The target is the bacterial Co-chaperone DjlA N-terminal domain-containing protein.

Target sequence: MRIRTAIMTLFNVIALADGKVTEDEEKMIFDVLSTQFHISEQNLHSEFEKNLKQIQDNAPEMIKEAVFVLREECSAEEVKDVINLLKDLSLTDNNLDRREMMIIEMLEQLLATS

Starting minibinder: MEERIEELKKRVEKLMKKSSKSKQKLVRKFMRMMKKYAGPGNPNFMLIVLILIVLMLEDDEEDN

The two are predicted to dock like this:
């Protein structure tokens, strides 16, 4: 699913930039993705590992594709929901990270299209 | 990693010359934030921010 993969990409990009993903953040994103896309947790772990390797191999192309997919396949309201999901993940343990919020702001700017 | 960061910085400089003044202001804001928040041993942060800046600047170019 292209939208699921795009969301994974943005989450992994934020994780790579900050260098930290809490257990609570990981559980939250897996619960959301498994529920919305009807995918088992085992298959989701496999997809995340593959996605992360692809980002490490070619981050510019991966990020550009994720932005394109979300722009083309999501409404403005659905894009807002994705951004709010990323914001919620960054605040899970009351640990406001300025680097994560900066990246989320930048992604919000990139996804704001008419 | 250091080589990729420098390549992206050069790309940003090229694209800035062609971009609108409002986009230049936005990019300069993010560049200042990047320098402020970048710590030692966090090259992934700088790489990712620069990629996002390039995409913002290329987006402006495509609309023209």
């Amino acid at each position: 699913m292209r939208i699921r993969t795009a969301i994974m990409t943005l989450f992994n990009v934020i994780a790579l930039a900050d260098g930290k993903v809490t257990e609570d953040e990981e559980k939250m994103i897996f619960d959301v993705l498994s529920t919305q896309f009807h995918i088992s947790e085992q298959n989701l772990h496999s997809e995340f590992e593959k996605n992360l390797k692809q980002i490490q191999d070619n981050a510019p192309e991966m990020i550009k594709e994720a932005v394109f997919v979300l722009r083309e396949e999501c409404s403005a309201e659905e894009v807002k929901d994705v951004i709010n999901l990323l914001k919620d993940l960054s605040l899970t343990d009351n640990n406001l990270d300025r680097r994560e919020m900066m990246i989320i702001e930048m992604l919000e700017q990139l996804l704001a299209t008419s | 990693m250091e080589e990729r960061i420098e390549e992206l910085k050069k790309r940003v400089e090229k694209l800035m010359k062609k971009s609108s003044k409002s986009k230049q202001k936005l990019v300069r804001k993010f560049m200042r934030m990047m320098k402020k928040y970048a710590g030692p041993g966090n090259p992934n942060f700088m790489l990712i921010v620069l990629i996002l800046i390039v995409l913002m600047l290329e987006d402006d170019e495509e609309d023209n």

All structures and outcomes here come from computation, not from measured affinities.

Round 1 tries K29R/N44V/I53W, and predicted binding is greatly weakened relative to the starting design. On the binder's second helix, K29 forms a salt bridge with target E105 that R29 does not keep. On the third, V44 leans closer to target L16 and W53 still meets target M106, but binder Y37 and F45 both lose target M102. The bulky tryptophan may be shifting the helices, though no mutation is tested alone.

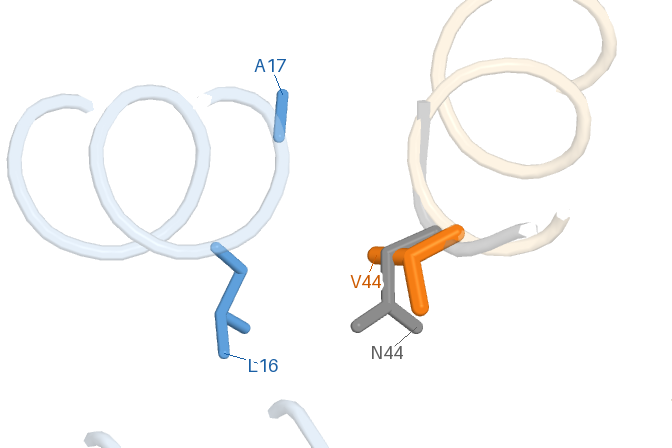
N44V beside target L16 and A17, with the old side chain in gray, the new one in orange and target residues in blue. In every panel, a dashed line is a polar contact in that particular model; the text follows the consensus of the predictions, so the two can differ.

Round 2 brings F30W/F45V/E58V, which is predicted to be very detrimental. Binder F45 lies against target A17, R99, M102 and I103, and the shorter valine reaches only A17 and R99. W30 trades target M102 and E105 for Q109, while V58 loses a faint contact with target K64. New contacts appear along the third helix, but apparently cannot make up for the thinner cover over M102.

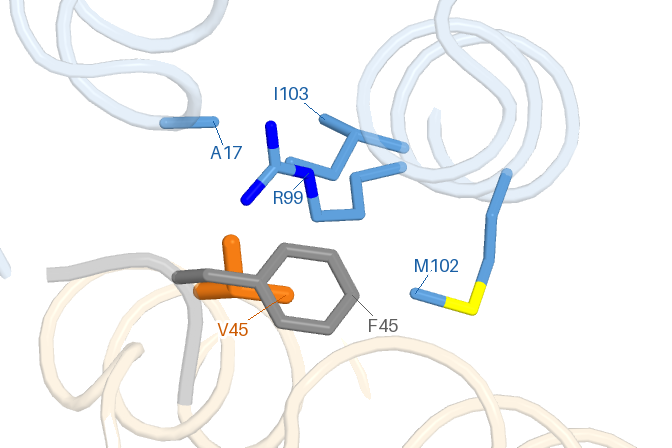
F45V with target A17, R99, M102 and I103.

With F30M/Y37F/F45W/V49M in round 3, the target is modelled as less well engaged than by the running best, still the starting design. W45 keeps the old ring's partners and adds a hydrogen bond to the backbone of target R99, and F37 sits much as tyrosine did. However, M30 retains only target M106, M49 swaps M106 for I103, and the salt bridge to target E105 goes. Those losses may outweigh the new bond.

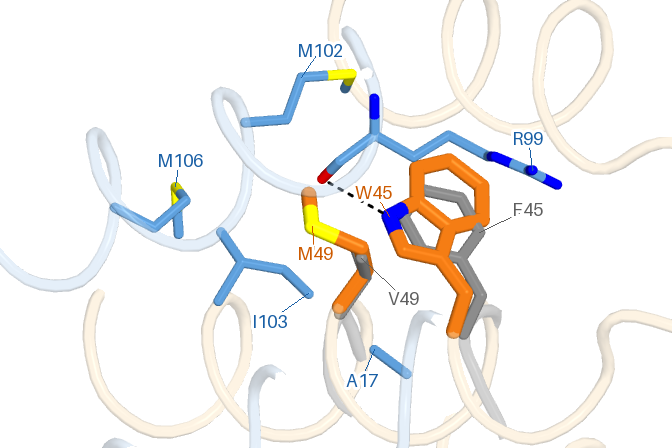
F45W and V49M among target A17, R99, M102, I103 and M106.

The round 4 variant, R4L/M16T/Y37L/M56A, shows poorer predicted binding. The first-helix positions, 4 and 16, have little or no contact before or after, and L37 keeps tyrosine's partners, target R98, R99 and M102. The likeliest cost is on the third helix, where M56 spans target M106, Q109 and L110 but alanine only grazes L110.

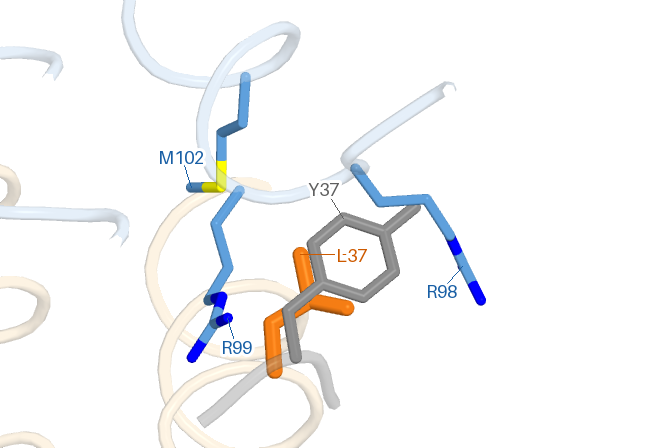
Y37L against target R98, R99 and M102.

In round 5, L26Q/M33R/Y37L/D63N enhances predicted affinity and becomes the running best. Q26 turns a glancing contact with target Q109 into a hydrogen bond. R33 stays against target M102 and takes over the salt bridge to target E105 from binder K29. Arginine suits such a spot, with a greasy stem for the methionine and a charged tip for the glutamate. L37 again keeps its partners, and N63 just brushes target T113. The new polar pairings are a plausible source of the gain.

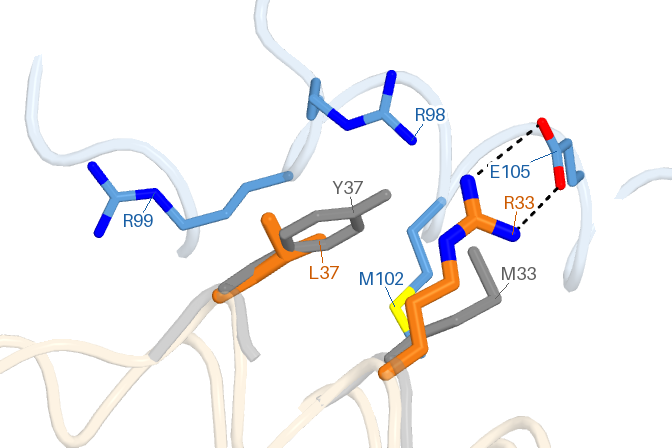
Y37L and M33R with target R98, R99, M102 and E105.

Given I51F/I53L/M56W, the round 6 variant is expected to fall far short of the running best. F51 keeps target P60 and I63 but loses A59, and W56 holds target L110 while giving up M106 and Q109. L53 meets target M106 as before. Binder I48 and L52 also lose contacts, with target L16 and L110 respectively, which suggests that the rigid rings disturb how the third helix sits.

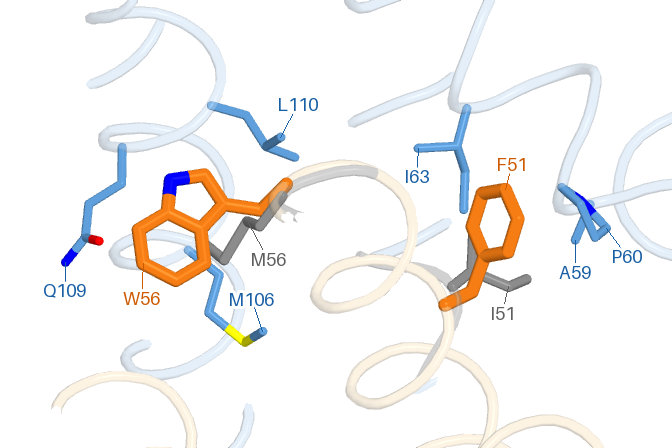
I51F and M56W near target A59, P60, I63, M106, Q109 and L110.

Round 7 tests L37A/A38L/N63M, and computed binding weakens. Alanine at 37 leaves target R98 and M102 and scarcely reaches R99. Neither L38, in the adjoining loop, nor M63 finds a lasting partner. Binder R4 gains hydrogen bonds to the backbone of target Q56 and D57, but these seem a poor exchange for the leucine's packing.

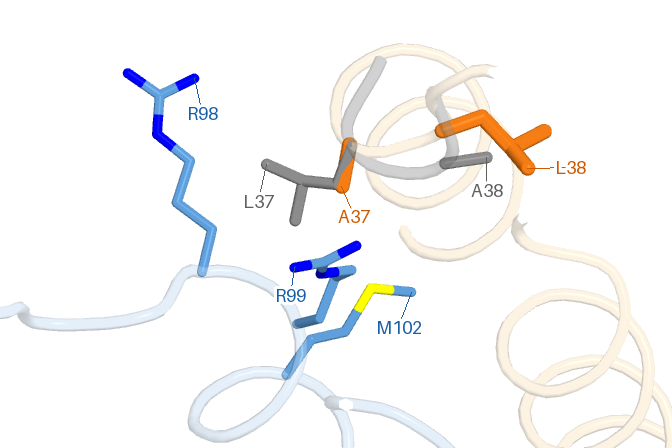
L37A and A38L by target R98, R99 and M102.

As far as predicted binding goes, round 8's L37F/I48G/L52V/E58L is severely detrimental. The variant cannot be placed reliably on the target, so its contacts are unknown. In the running best, L37 covers target R98, R99 and M102, while E58 only skims K64. I48 rests on target V13, L16, A17 and I103, and L52 on M106 and L110. Shrinking both probably hollows out the hydrophobic center of the interface, and glycine may also loosen the helix.

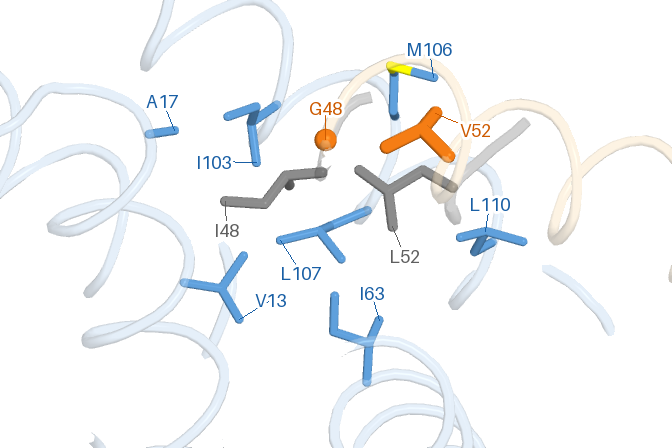
L52V and I48G, overlaid on the earlier design's pose, with target V13, A17, I63, I103, M106, L107 and L110.

With F30L/N44W/E62A in round 9, the target is predicted to be engaged better, and this variant becomes the running best. N44 only grazed target L16 and A17, whereas W44 lays its broad ring against target L16 and Q56. L30 keeps target M102 and M106, and position 62 stays out of contact. Elsewhere, binder L52 gains target L107, while I48 loses L16 and M56 loses M106. The tryptophan is an appealing explanation, but it shares the result with its companions.

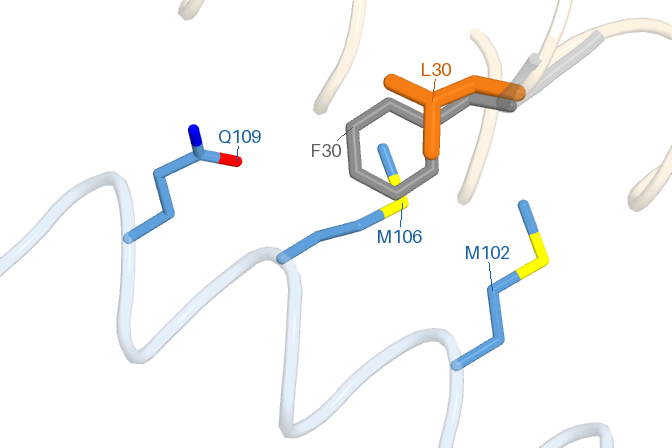
F30L with target M102, M106 and Q109.

Round 10's Q26A/R33K/L37M/I48G variant shows much poorer binding in the model. A26 cannot hydrogen bond to target Q109, and K33 stays on target M102 without bridging to E105. M37 preserves leucine's contacts. G48 has no side chain to offer target V13, A17, I63 and I103, and binder E58 loses a salt bridge to target K64. Both variants carrying I48G fare very badly, which points to that position without isolating it.

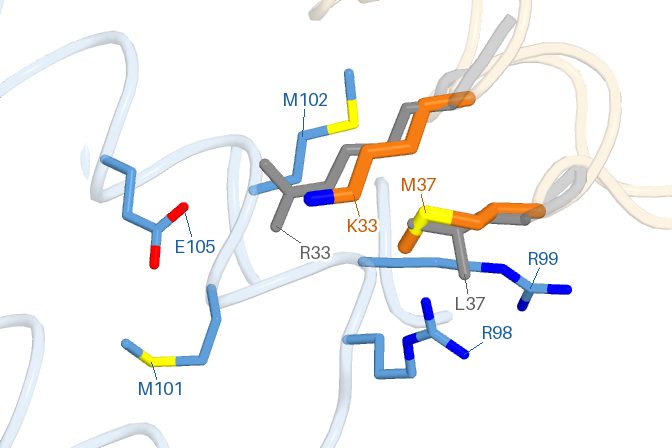
L37M and R33K near target R98, R99, M101, M102 and E105.

In round 11, R33N/L37D/F45D/I48Y sharply reduces predicted affinity. N33 loses the bridge to target E105 and hardly reaches M102. The aspartates do find partners: D37 touches target R98 and makes a backbone hydrogen bond to R99, and D45 forms a salt bridge with R99. But D37 leaves target M102, D45 leaves M102 and I103, and Y48 shifts from target A17, I63 and I103 toward L16, I55 and A59. Charge pairing appears to be no substitute for covering this hydrophobic patch.

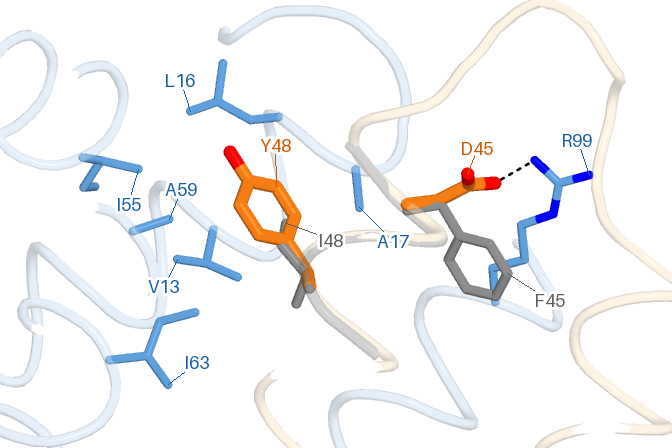
I48Y and F45D among target V13, L16, A17, I55, A59, I63 and R99.

Given K29R/E61I, round 12's variant is expected to surpass the running best, and it takes that place. Neither position has a stable contact with the target before or after, and the only change noted is that binder L52 loses target I103. The contacts do not explain the gain. K29R also appeared in round 1, but with different companions and when K29 still had a salt bridge to lose.

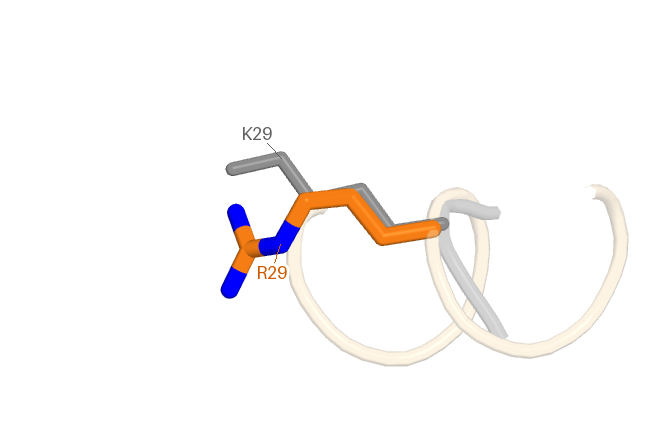
K29R on the binder, with no target residue near enough to draw.

Round 13 introduces Q26F/F45I/L55F, and predicted binding is weakened relative to the running best. F26 rests on target Q109 but cannot keep the hydrogen bond, and I45 holds target A17 and R99 without reaching I103. On the third helix, F55 adds target P60 and I63 to leucine's K64 and L110. That wider footprint does not rescue the variant, perhaps because the lost contacts matter more.

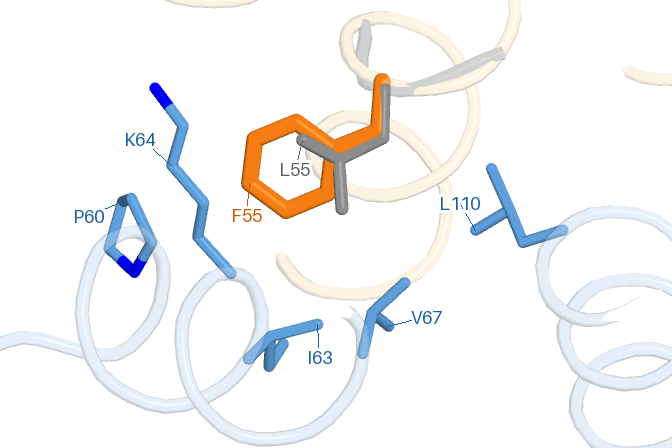
L55F with target P60, I63, K64, V67 and L110.

Round 14's V49L/L52A/I53V is detrimental to modelled binding. L49 adds target I103 to M102 and M106, although binder I48 loses I103 at the same time. Position 53 remains a marginal neighbor of target M106. The clearest loss is at 52, where alanine keeps M106 but cannot reach target L107 and L110, probably leaving a gap in the packing.

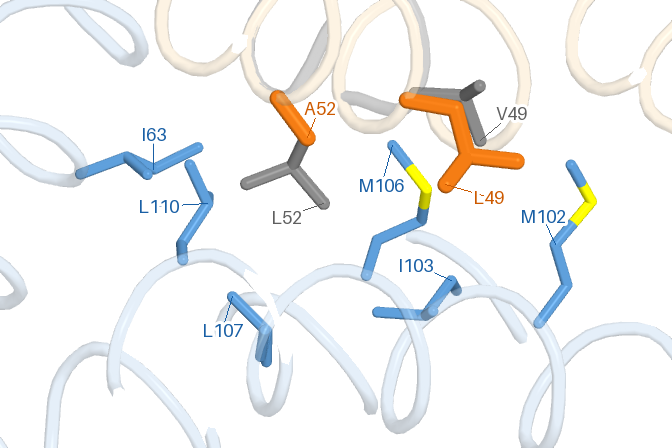
V49L and L52A with target I63, M102, I103, M106, L107 and L110.

With R4N/F45I/L47E/V49A in round 15, the target is predicted to be engaged far worse than by the running best. I45 keeps target A17 but exchanges R99 and I103 for M102, and A49 has only faint contact with the M102 and M106 that valine covered. N4 loses its light touch on the target, while E47 puts a charge at the edge of nonpolar target A59 and P60. Trimming 45 and 49, a helical turn apart, likely underfills the same patch.

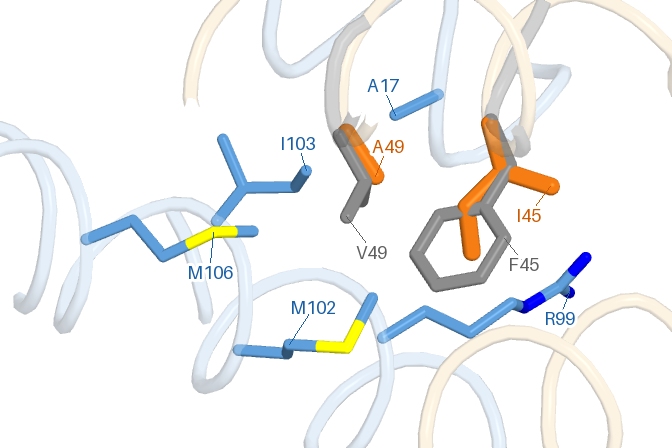
F45I and V49A facing target A17, R99, M102, I103 and M106.

The K23M/Q26E variant of round 16 shows essentially unchanged predicted binding, so the running best stays. Both second-helix positions lie near target Q109. M23 loses lysine's slight contact, and E26 loses glutamine's hydrogen bond while remaining close. That bond therefore looks dispensable here, suggesting that the setbacks in rounds 10 and 13 owe more to other changes.

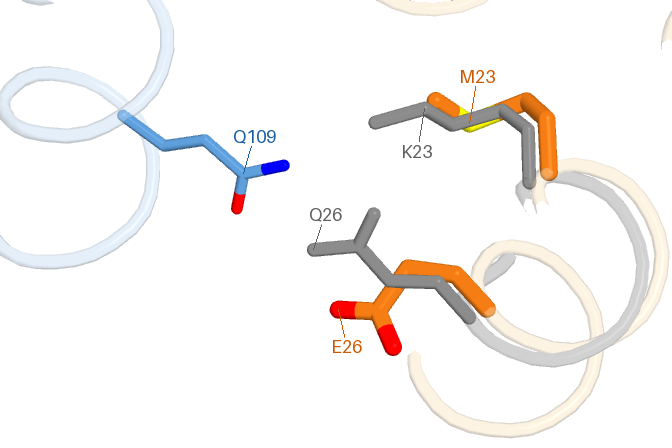
Q26E and K23M near target Q109.

The best design overall is the one from round 12, carrying L26Q/K29R/F30L/M33R/Y37L/N44W/E61I/E62A/D63N. Its interface is predicted with confidence, and its computed binding is far better than that of the start.

Its sequence: MEERIEELKKRVEKLMKKSSKSKQKQVRRLMRRMKKLAGPGNPWFMLIVLILIVLMLEDDIANN

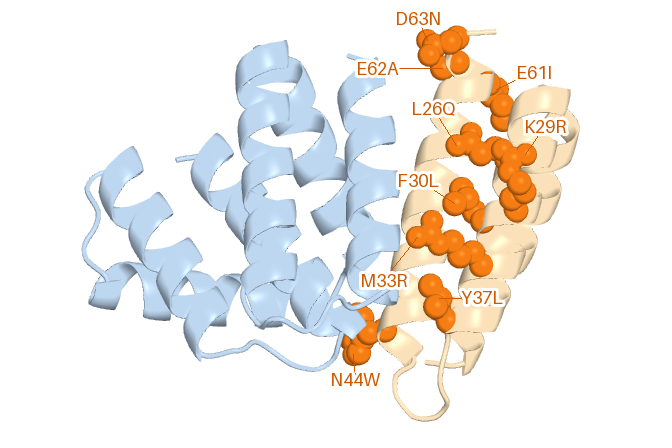
The whole final complex, with the target in pale blue, the binder in pale orange and side chains that differ from the start as orange spheres.

For this target, the predictions favor a well-filled hydrophobic face on the binder's third helix. That means an aromatic F45 against target A17, R99 and I103, with aliphatic I48 on V13, A17, I63 and I103, V49 on M102 and M106, and L52 on M106, L107 and L110. Binder I51, L55 and M56 extend the face over target A59, P60, I63, K64 and L110, and the large W44 covers target L16 and Q56.

On the second helix, the predictions favor leucines at 30 and 37 around target M102, and arginine at 33 to lie on that methionine while pairing with E105. Polar contacts line the rim, with binder D59 bridging to target R71 and N42 bonding to the backbone of target L16 and A17. Position 26 seems to accept glutamine or glutamate.

The changes to avoid, judging from mutations that were always made in combination, are shrinking 37, 45, 48, 49, 52 or 56, placing aspartates at 37 and 45, and putting bulkier rings along the third helix at 45, 48, 51, 53, 55 or 56.